The starting design is a 77-residue minibinder with a short strand and three helices, set against the sheet and C-terminal tail of an HTH gntR-type domain-containing protein from the Terrabacteria group.

Target sequence: MVEANSVVPLYKQIVRALSDSIDNGTYRPGDKLPTEAELIEQFGVSRITVRSAIKEMEDAGLVERARGKGTFVSSDTQMYAADDRESFTHSCQLAGKQASTRVLEMGWDFPSLRDAKFLGVDDTQKVLRSRRLRLVDGKPTMLETNSYSAALSFLEHESLDDSLMAVLDRQGIKMGPNTRTLEVCYASELEAAYLNVELDSPLLLFVDRRYAPSGEPLFISRQVYCTERLKFYL

Starting binder: RRVTVEFEDPGNPREIVAALIQLLRQQPDDPEAEELLDEAERLLEEAENAPPGSEEANALIQQAMQLVLQALARRRR

Modelled complex:
């Protein structure tokens, strides 16, 4: 079922296998997935690997966790419409607050299932990805994780200390439609550490899908905000 | 349970507050959160009666957001 010597991480192989089972109807909307213990035995992998796979599927909206009851195939669908605006830096400037950015990661890595679907690539294909911590007056406020289309691979060699939109504008990249969804999510260990909040703290999650004027996907941005330090500045 | 809300102006604070109120009202019963959401909604309605873009409207929207964030902070997985 999984291949330990593949360049594809084990958790990605599990995501692929479970996604295929959903697509082919083995698991239908509302069905309960096997437990973590059952998946560990079925795939012959560690508990951490199974948890990583389920987390990615949950983040992609394919499954939902019901505390004390298990993990279920999601039945929700989502629709899109949006206009373009870079709000974090602009909002800080309007309020007289100092926005700053710490680039935590920049490089080629495997996209999440959500990101791969948007970009039209296989999720076992590496894409350029960045992770940035955004701060207001030196306090961690937002954690941004982006996956970029091949057209934006030049960003690997750019400074992302400034607004990403400013970098794209300087390089002549035209922006078309943007769609944005809003969700509530709960801080993972990584998110809690970077945002200096407790594990499982509720976070505000925006997902932006950015297109070229042609309609070609450019990048997808996952932005989680801590609720404790967030203020909208008009 | 995951609930996704889509809005027309993703940078518009009024729309964000309205979307959060809608999203959080779909949650399990929490009377204190409901009171925060009721007041936030009232403040948004009051902001609609102020001149668009005025300091008064913006302050009301900011207050509504703080109440919504308090309601959000009550959420447990």
């Amino acid at each position: 079922m999984v291949e330990a010597n593949s360049v594809v991480p084990l958790y990605k192989q599990i995501v692929r296998a479970l996604s295929d089972s959903i697509d082919n109807g083995t698991y239908r909307p509302g069905d309960k997935l096997p437990t973590e213990a059952e998946l560990i035995e079925q795939f012959g992998v560690s508990r951490i690997t199974v948890r990583s796979a389920i987390k990615e599927m949950e983040d992609a909206g394919l499954v939902e966790r019901a505390r004390g009851k298990g993990t279920f195939v999601s039945s929700d669908t989502q629709m899109y419409a949006a206009d373009d605006r870079e709000s974090f830096t602009h909002s800080c400037q309007l309020a007289g607050k100092q926005a700053s950015t710490r680039v935590l990661e920049m490089g080629w890595d495997f996209p999440s299932l959500r990101d791969a679907k948007f970009l039209g690539v296989d999720d076992t294909q590496k894409v350029l990805r960045s992770r940035r911590l955004r701060l207001v007056d030196g306090k961690p406020t937002m954690l941004e994780t982006n996956s970029y289309s091949a057209a934006l691979s030049f960003l690997e060699h750019e400074s992302l200390d400034d607004s990403l939109m400013a970098v794209l504008d300087r390089q002549g990249i035209k922006m078309g439609p943007n769609t944005r969804t809003l969700e509530v999510c709960y801080a993972s260990e990584l998110e809690a550490a970077y945002l200096n909040v407790e594990l499982d703290s509720p976070l505000l999650l925006f997902v932006d899908r950015r297109y070229a004027p042609s309609g070609e996907p450019l990048f997808i941005s996952r932005q989680v905000y801590c609720t404790e330090r967030l203020k909208f500045y008009l | 349970r995951r609930v996704t809300v889509e809005f027309e102006d993703p940078g518009n604070p009024r729309e964000i507050v309205a979307a959060l109120i809608q999203l959080l009202r779909q949650q399990p019963d929490d009377p204190e959160a409901e009171e925060l959401l009721d007041e936030a909604e009232r403040l948004l309605e009051e902001a609609e009666n102020a001149p668009p873009g005025s300091e008064e409207a913006n302050a009301l929207i900011q207050q509504a957001m703080q109440l919504v964030l308090q309601a959000l902070a009550r959420r447990r997985r």

All structures and binding outcomes here are predictions from modeled complexes, with nothing measured.

The binder's Val5 pairs backbone to backbone with target Leu182, and its first helix rests Leu20 and Leu23 on the neighboring sheet. Its third helix runs from target Leu234 and Phe232 to a largely nonpolar patch formed by Val184, Pro202, Leu204 and Thr227. Near the binder's ends, Arg2 and Arg77 form salt bridges with target Glu183 and Asp200, respectively. Each variant mutates the parent sequence, meaning the best binder so far, and is compared with it.

Leu23His+Ala73Ser+Arg76Lys changes a leucine lying against target Glu183 and Val184, plus two residues at the margin of the interface. The short version: likely much worse binding. None of the new side chains holds a contact, the binder shifts, and its Gln62 and Arg75 lose hydrogen bonds to the target. Polar histidine may be a poor substitute for leucine on the sheet, though the three effects cannot be separated.

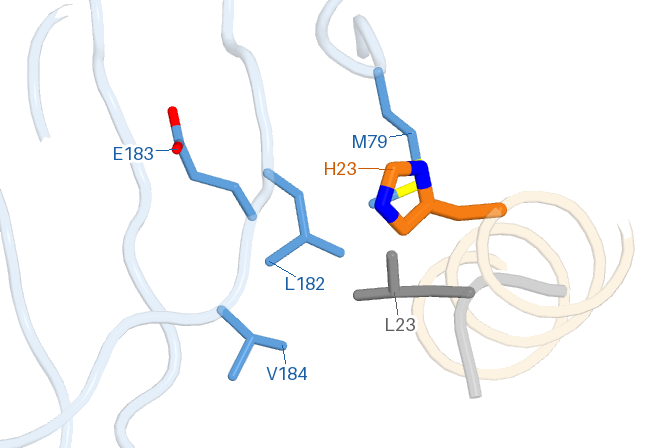
Leu23His near target Leu182, Glu183 and Val184, with the old side chain gray, the new one orange and target residues blue. Only one of the repeated predictions is pictured each time, with dashes for its possible hydrogen bonds; a bond that most other predictions lack is treated as absent in the text.

In Glu8Gln+Leu69Thr+Arg77Ala, Glu8 has no steady partner, Leu69 grazes target Thr227 and Leu230, and Arg77 lies on target Tyr186 while pairing with Asp200. This variant is predicted to perform worse than the parent sequence. In the shifted pose, Ala77 still meets both target residues but cannot form a salt bridge, and Thr69 no longer reaches target Leu230. Either loss could contribute.

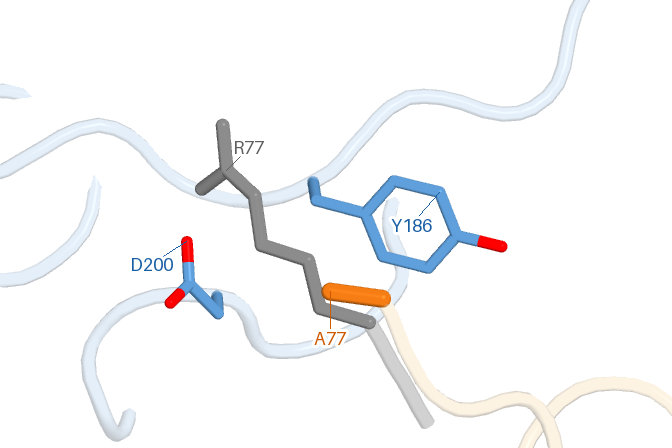
Arg77Ala beside target Tyr186 and Asp200.

Arg1Ser+Thr4His alters the N-terminus, where Arg1 has no lasting contact and Thr4 sits against target Thr181 and Glu183. Modeled against the target, it shows essentially no change in affinity. His4 only brushes target Glu183, and binder Arg75 loses its hydrogen bond to target Tyr186, so these contacts seem to matter little. The starting design remains the parent sequence.

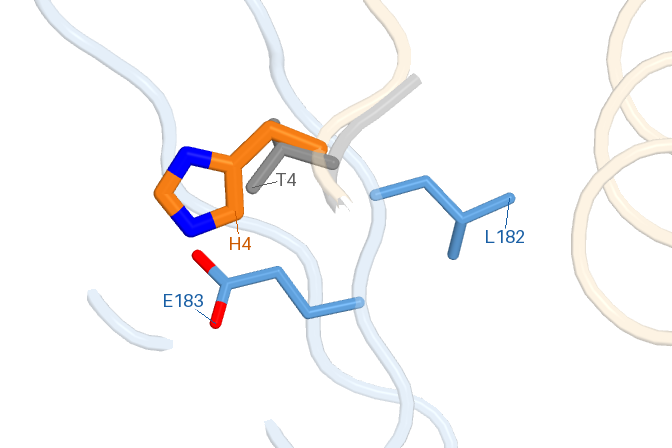
Thr4His near target Leu182 and Glu183.

Leu20Phe+Leu23Ile+Arg75Lys replaces the leucines covering target Leu182, Glu183, Val184 and Leu204, and an arginine that touches target Val184, Tyr186 and Pro202. With these applied, binding is presumably reduced. Phe20 reaches further, adding target Val184 and Phe206, while Ile23 moves onto Leu182 and Lys75 keeps only a faint contact with Tyr186. The pose shifts and binder Val5 loses its backbone pairing, suggesting that the bulky ring may gain contacts at the strand's expense.

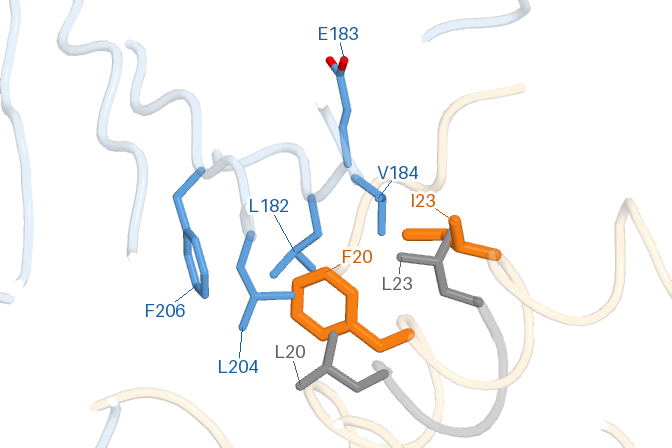
Leu20Phe and Leu23Ile over target Leu182, Val184, Leu204 and Phe206.

Glu6Leu+Glu8Asp+Leu20Arg combines changes to Glu6, which skims target Arg180, the uninvolved Glu8, and Leu20, which rests on target Leu182 and Leu204. This variant is predicted to fall far below the parent sequence. The model cannot place the binder reliably, so there are no new contacts to interpret. Burying a charge between leucines is a plausible cause, although losing Glu6 may also count.

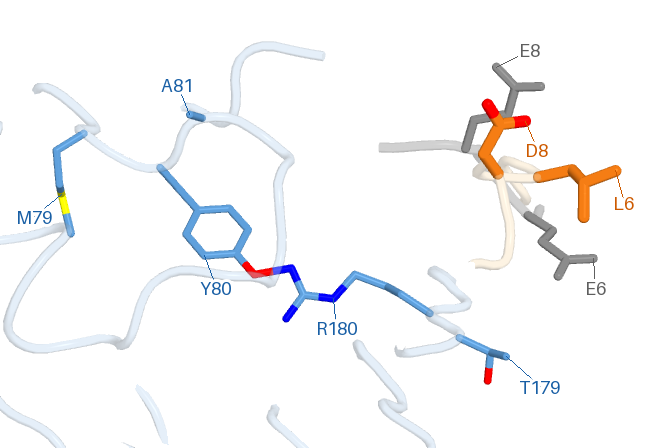
Glu6Leu and Glu8Asp near target Tyr80, Thr179 and Arg180.

Phe7Leu+Met65Phe exchanges a ring lying on target Arg180 and Leu182, and a methionine touching target Phe232. Were the binder to take on both, the expected result would be improved binding. Leu7 makes a backbone hydrogen bond with target Arg180, extending the strand pairing, and Phe65 spreads across target Leu230, Lys231 and Phe232. A smaller side chain may let the strand settle while the new ring covers more of the tail. Both mutations enter the parent sequence.

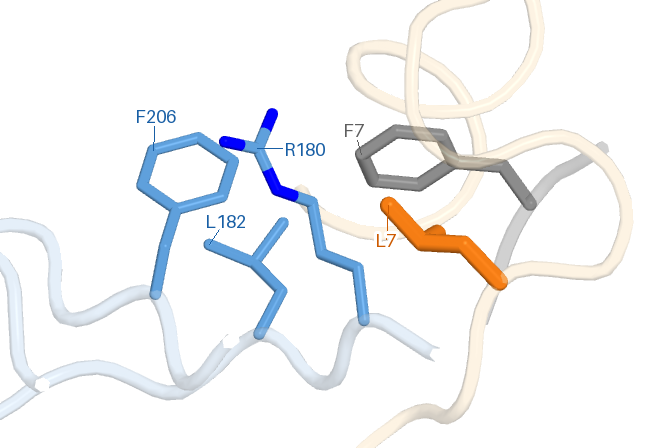
Phe7Leu beside target Arg180, Leu182 and Phe206.

Val17Leu+Leu20Ile makes two conservative swaps in the first helix, at residues touching target Phe232 and the Leu182/Leu204 pair, respectively. In short, binding is likely unchanged. Leu17 keeps its partner, and Ile20 retains only target Leu204. Modest aliphatic changes appear tolerated here, but neither is carried forward.

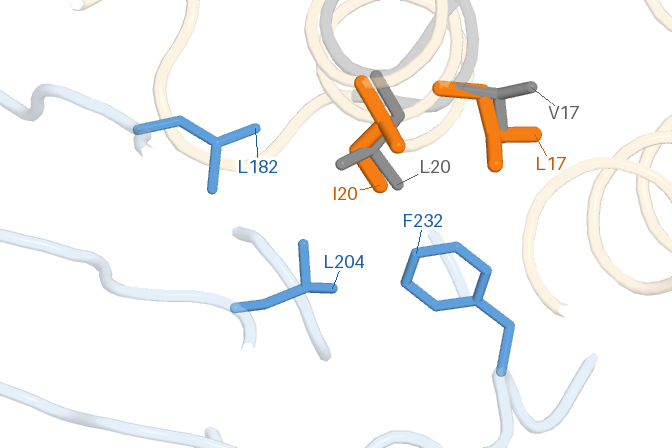
Val17Leu and Leu20Ile against target Leu182, Leu204 and Phe232.

In Leu72His+Ala73Glu, the outgoing leucine nestles among target Val184, Pro202 and Thr227, and the alanine just reaches Pro202. The variant is predicted to perform far worse than the parent sequence. His72 hydrogen bonds to target Cys185 and Tyr186, and Glu73 lies on Pro202. However, the binder moves, its Leu69 leaves target Leu230, and its Arg77 salt bridge breaks. The new hydrogen bonds apparently cannot repay the disturbance around a nonpolar patch.

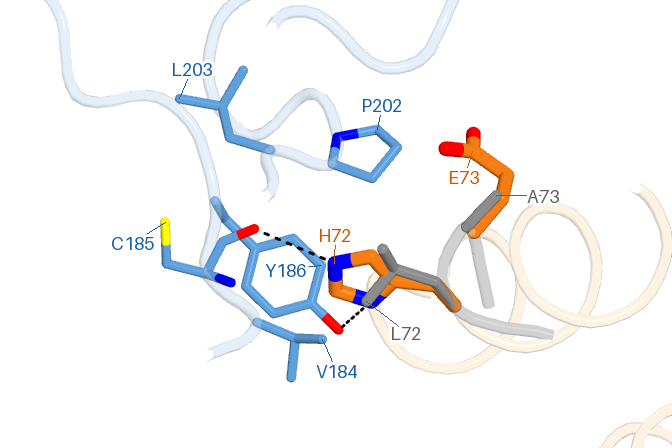
Leu72His and Ala73Glu near target Val184, Cys185, Tyr186 and Pro202.

Glu6Gln+Leu72Gln changes the same leucine along with Glu6, which in this parent sequence rests on target Thr181. The computed outcome is a large loss in affinity. No dependable binding pose emerges. Both polar replacements of Leu72 fare badly, consistent with a need for a hydrophobic side chain, though neither is tested alone.

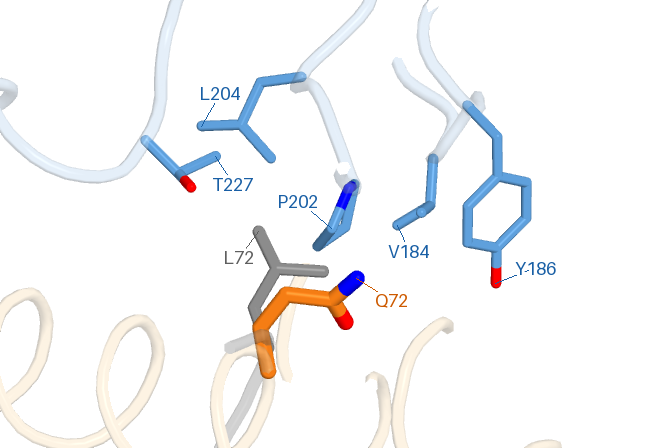
Leu72Gln overlaid on the earlier pose, among target Val184, Pro202, Leu204 and Thr227.

Glu6Asp+Arg75Lys keeps both charges while shortening the side chains that meet target Thr181 and Pro202, respectively. With this pair applied, binding is presumably much reduced. Asp6 retains only glancing contacts and Lys75 has no steady one. The binder repositions, gaining a hydrogen bond from Gln27 to target Tyr186 but losing one from the Pro10 backbone to target Arg180. Charge alone seems insufficient; reach may matter, as may aspartate's poor fit in strands.

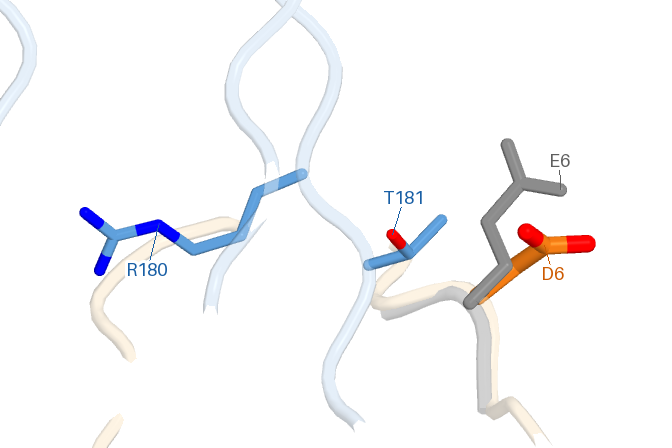
Glu6Asp beside target Arg180 and Thr181.

Leu7Tyr+Pro13His replaces the leucine paired with target Arg180 and a proline seated on target Phe232 and Leu234. This variant is expected to underperform the parent sequence. Tyr7 hydrogen bonds to target Arg180 and His13 to the Leu234 backbone, but the pose changes. Binder positions 7 and 10 lose their backbone bonds to Arg180, and position 13 leaves Phe232. Larger side chains may keep this corner from closing.

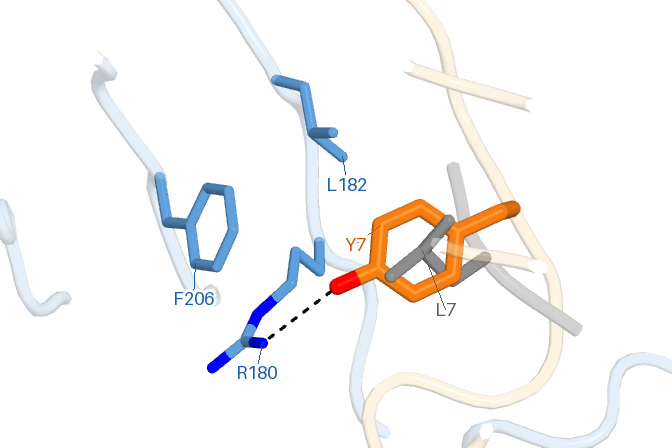
Leu7Tyr near target Arg180, Leu182 and Phe206.

Gly11Asp+Leu69Ile alters a loop glycine that grazes target Ala82 and a leucine resting on target Leu230. Were the binder to adopt them, the predicted result would be about the same binding. In a shifted pose, Asp11 forms a salt bridge with target Arg180, and Ile69 touches both Thr227 and Leu230. The added contacts do not explain the lack of gain, and the parent sequence stays.

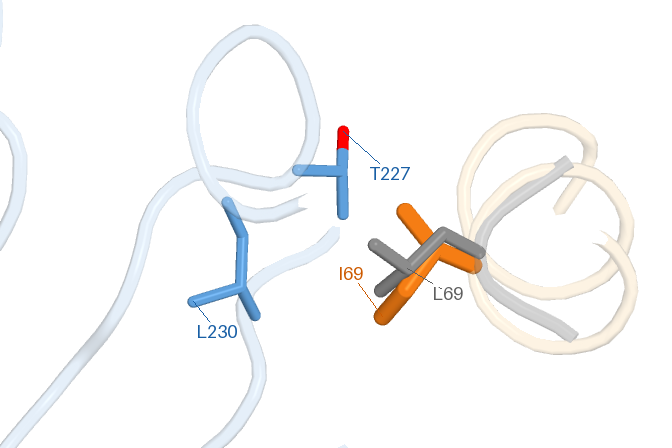
Leu69Ile against target Thr227 and Leu230.

Glu55Ser+Glu56Leu+Ala73Arg changes both ends of the third helix, where the binder's two glutamates have no stable partners and Ala73 brushes target Pro202. The upshot is likely better binding. Ser55 hydrogen bonds to target Asp23, Leu56 approaches target Val15 and Ser19, and Arg73 lies along target Thr227 and Glu228, bonding to the Thr227 backbone. As the pose adjusts, binder Glu46 pairs with target Lys12 and binder Pro10 and Gly11 meet target Asp84. Removing negative charge near Asp23 and adding positive charge near Glu228 could both help. All three mutations are carried forward.

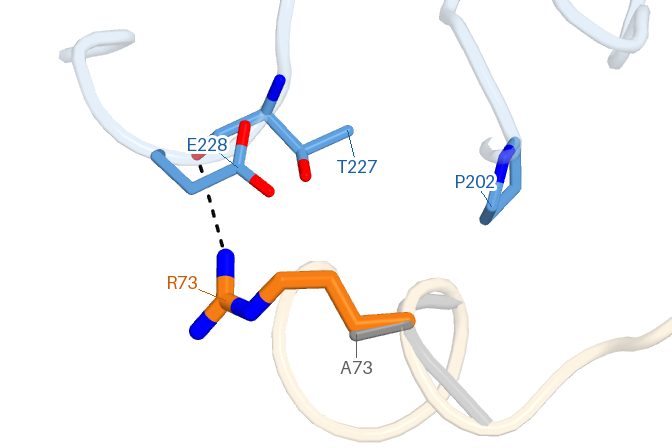
Ala73Arg beside target Pro202, Thr227 and Glu228.

Asn58His+Arg76Lys swaps an asparagine lying on target Leu234 and an arginine at the edge of target Tyr186. The variant is predicted to perform on par with the parent sequence. Both new residues reproduce the old contacts, and neither is kept. This suggests that Arg76Lys was not the main problem in the first variant.

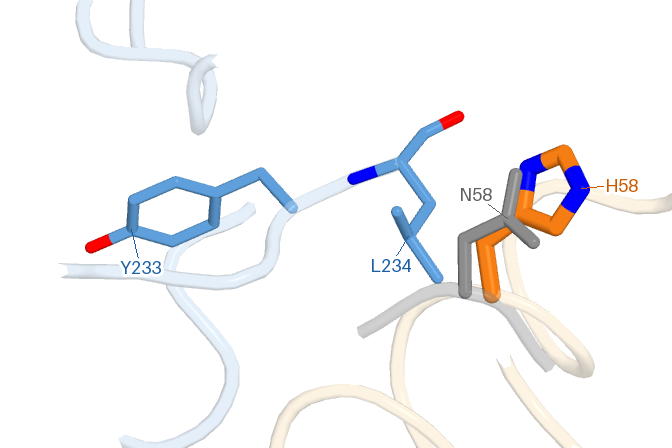
Asn58His near target Tyr233 and Leu234.

Leu20Ala+Leu23Val trims two leucines, the first now touching target Leu204 and the second target Leu182 and Glu183. The modeled outcome is a gain in affinity. Both smaller residues rest on target Leu182, and binder Arg73 gains another hydrogen bond to target Thr227, while binder Thr4 leaves target Glu183. Less bulk may let the helix fit the sheet more comfortably, which agrees with the earlier Phe20 result. This becomes the parent sequence.

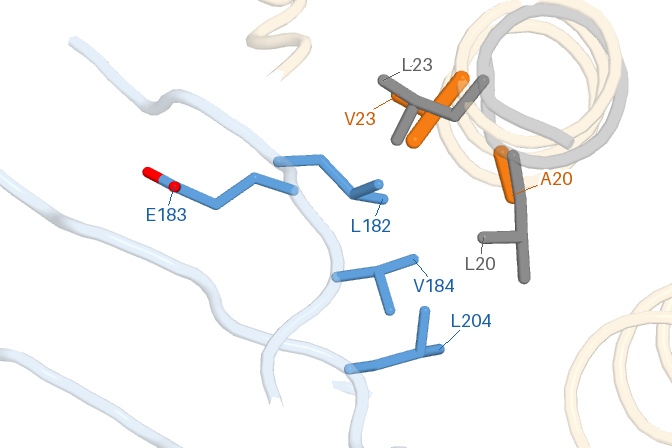
Leu20Ala and Leu23Val over target Leu182, Glu183, Val184 and Leu204.

Leu7Arg+Pro13Met replaces the strand residue lying on target Arg180 and Thr181 and the proline tucked against target Tyr80, Phe232 and Leu234. With these applied, binding is presumably greatly reduced. Arg7 ends up loosely beside target Asp83 and Arg85, and Met13 loses Tyr80. The pose moves, and the backbone pairing at binder positions 5 and 7 disappears. A long, positive side chain next to target Arg180 may drive the strand away.

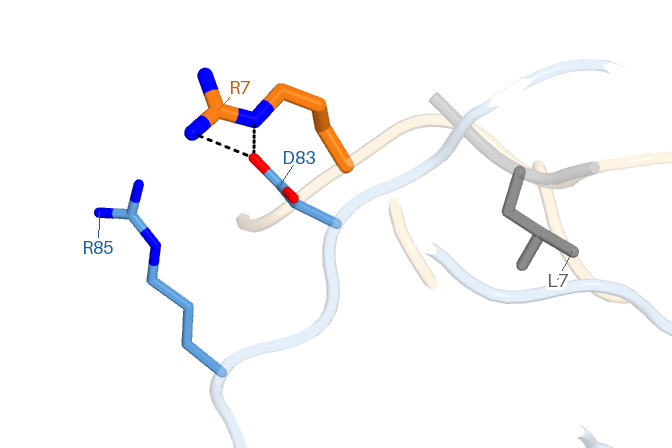
Leu7Arg near target Asp83 and Arg85.

Asn58Lys+Phe65Glu puts charges in place of the asparagine on target Leu234 and the ring spanning target Leu204, Leu230, Lys231 and Phe232. This variant is expected to fall well short of the parent sequence. Lys58 finds no lasting partner, Glu65 touches only target Leu234, and binder Pro13, Ala20 and Pro51 each lose a contact. A carboxylate probably cannot stand in for the ring on this oily surface, though the lysine may share responsibility.

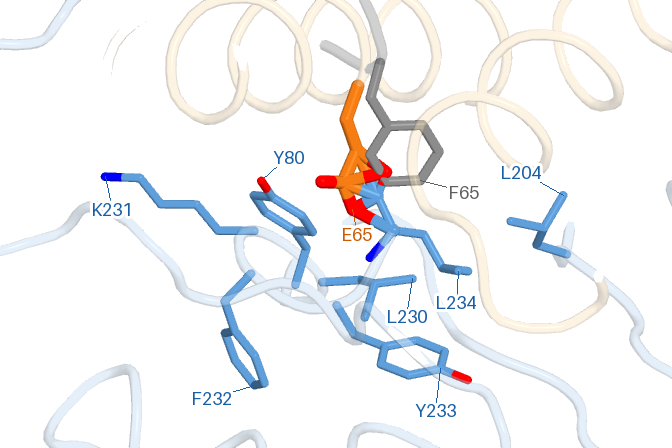
Phe65Glu among target Leu204, Leu230, Phe232 and Leu234.

Ile16Val+Arg76Leu shortens an isoleucine bridging target Phe206 and Phe232 and replaces the arginine that skims target Tyr186. Were the binder to take these on, the predicted result would be a loss of binding strength. Leu76 touches as lightly as before, whereas Val16 no longer reaches target Phe232. Binder Pro10 also loses target Asn178 and its hydrogen bond to Arg180, and binder Ala20 leaves target Leu182. Isoleucine's extra carbon may help hold this region together.

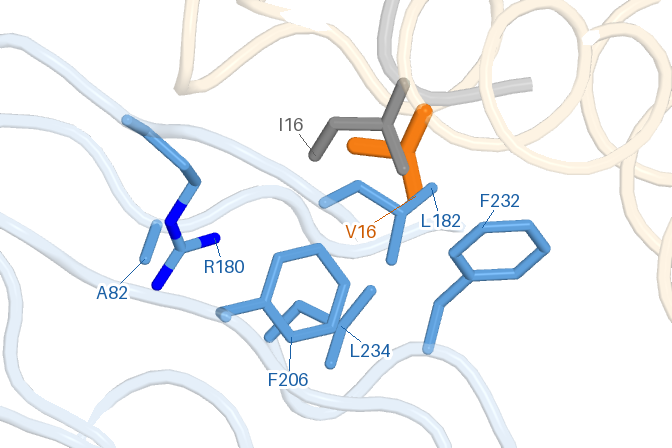
Ile16Val near target Leu182, Phe206 and Phe232.

The best design overall carries Phe7Leu+Leu20Ala+Leu23Val+Glu55Ser+Glu56Leu+Met65Phe+Ala73Arg. It is predicted to bind far better than the start, with a confidently modeled interface.

Final binder: RRVTVELEDPGNPREIVAAAIQVLRQQPDDPEAEELLDEAERLLEEAENAPPGSSLANALIQQAFQLVLQALRRRRR

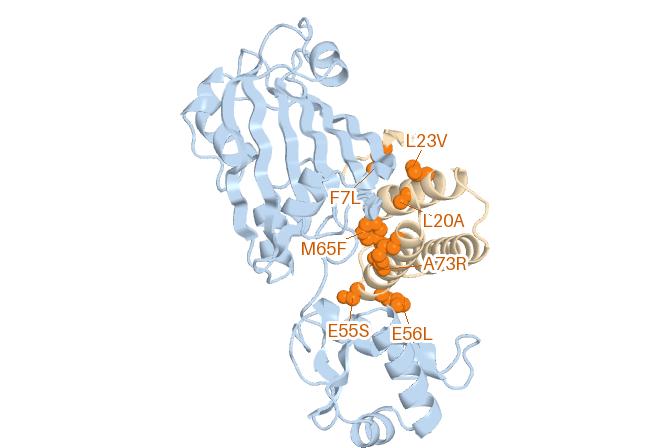
The final complex, with the target pale blue, the binder pale orange and the side chains that differ from the start as orange spheres.

The predictions favor a binder that pairs a strand with target Arg180 to Leu182 and covers the adjacent nonpolar surface without crowding it, although mutations tested in groups leave individual credit uncertain. The strand pairs through the binder's Val5 and Leu7, with Pro10 and Pro13 seating the segment that follows. Glu6 is worth retaining, since every variant replacing it does much worse. In the first helix, the preference is for Ile16 between target Phe206 and Phe232, with small nonpolar residues at 20 and 23 over target Leu182.

The third helix does best with a ring at 65 against target Phe232, leucine or isoleucine at 69, and leucine at 72 on the target Val184/Pro202/Leu204 patch. Polar contacts suit the rim: binder Ser55 meets target Asp23, Gln62 the Phe232 backbone, Arg73 meets Thr227, and Arg75 and Arg77 lie by Tyr186, the latter pairing with Asp200. Binder positions 1, 4 and 17 appear more forgiving. The models argue against bulky or charged residues at 7 and 20, polar ones at 23, 65 and 72, replacing Pro13 or Arg75, and any new side-chain contact that costs the strand its backbone pairing.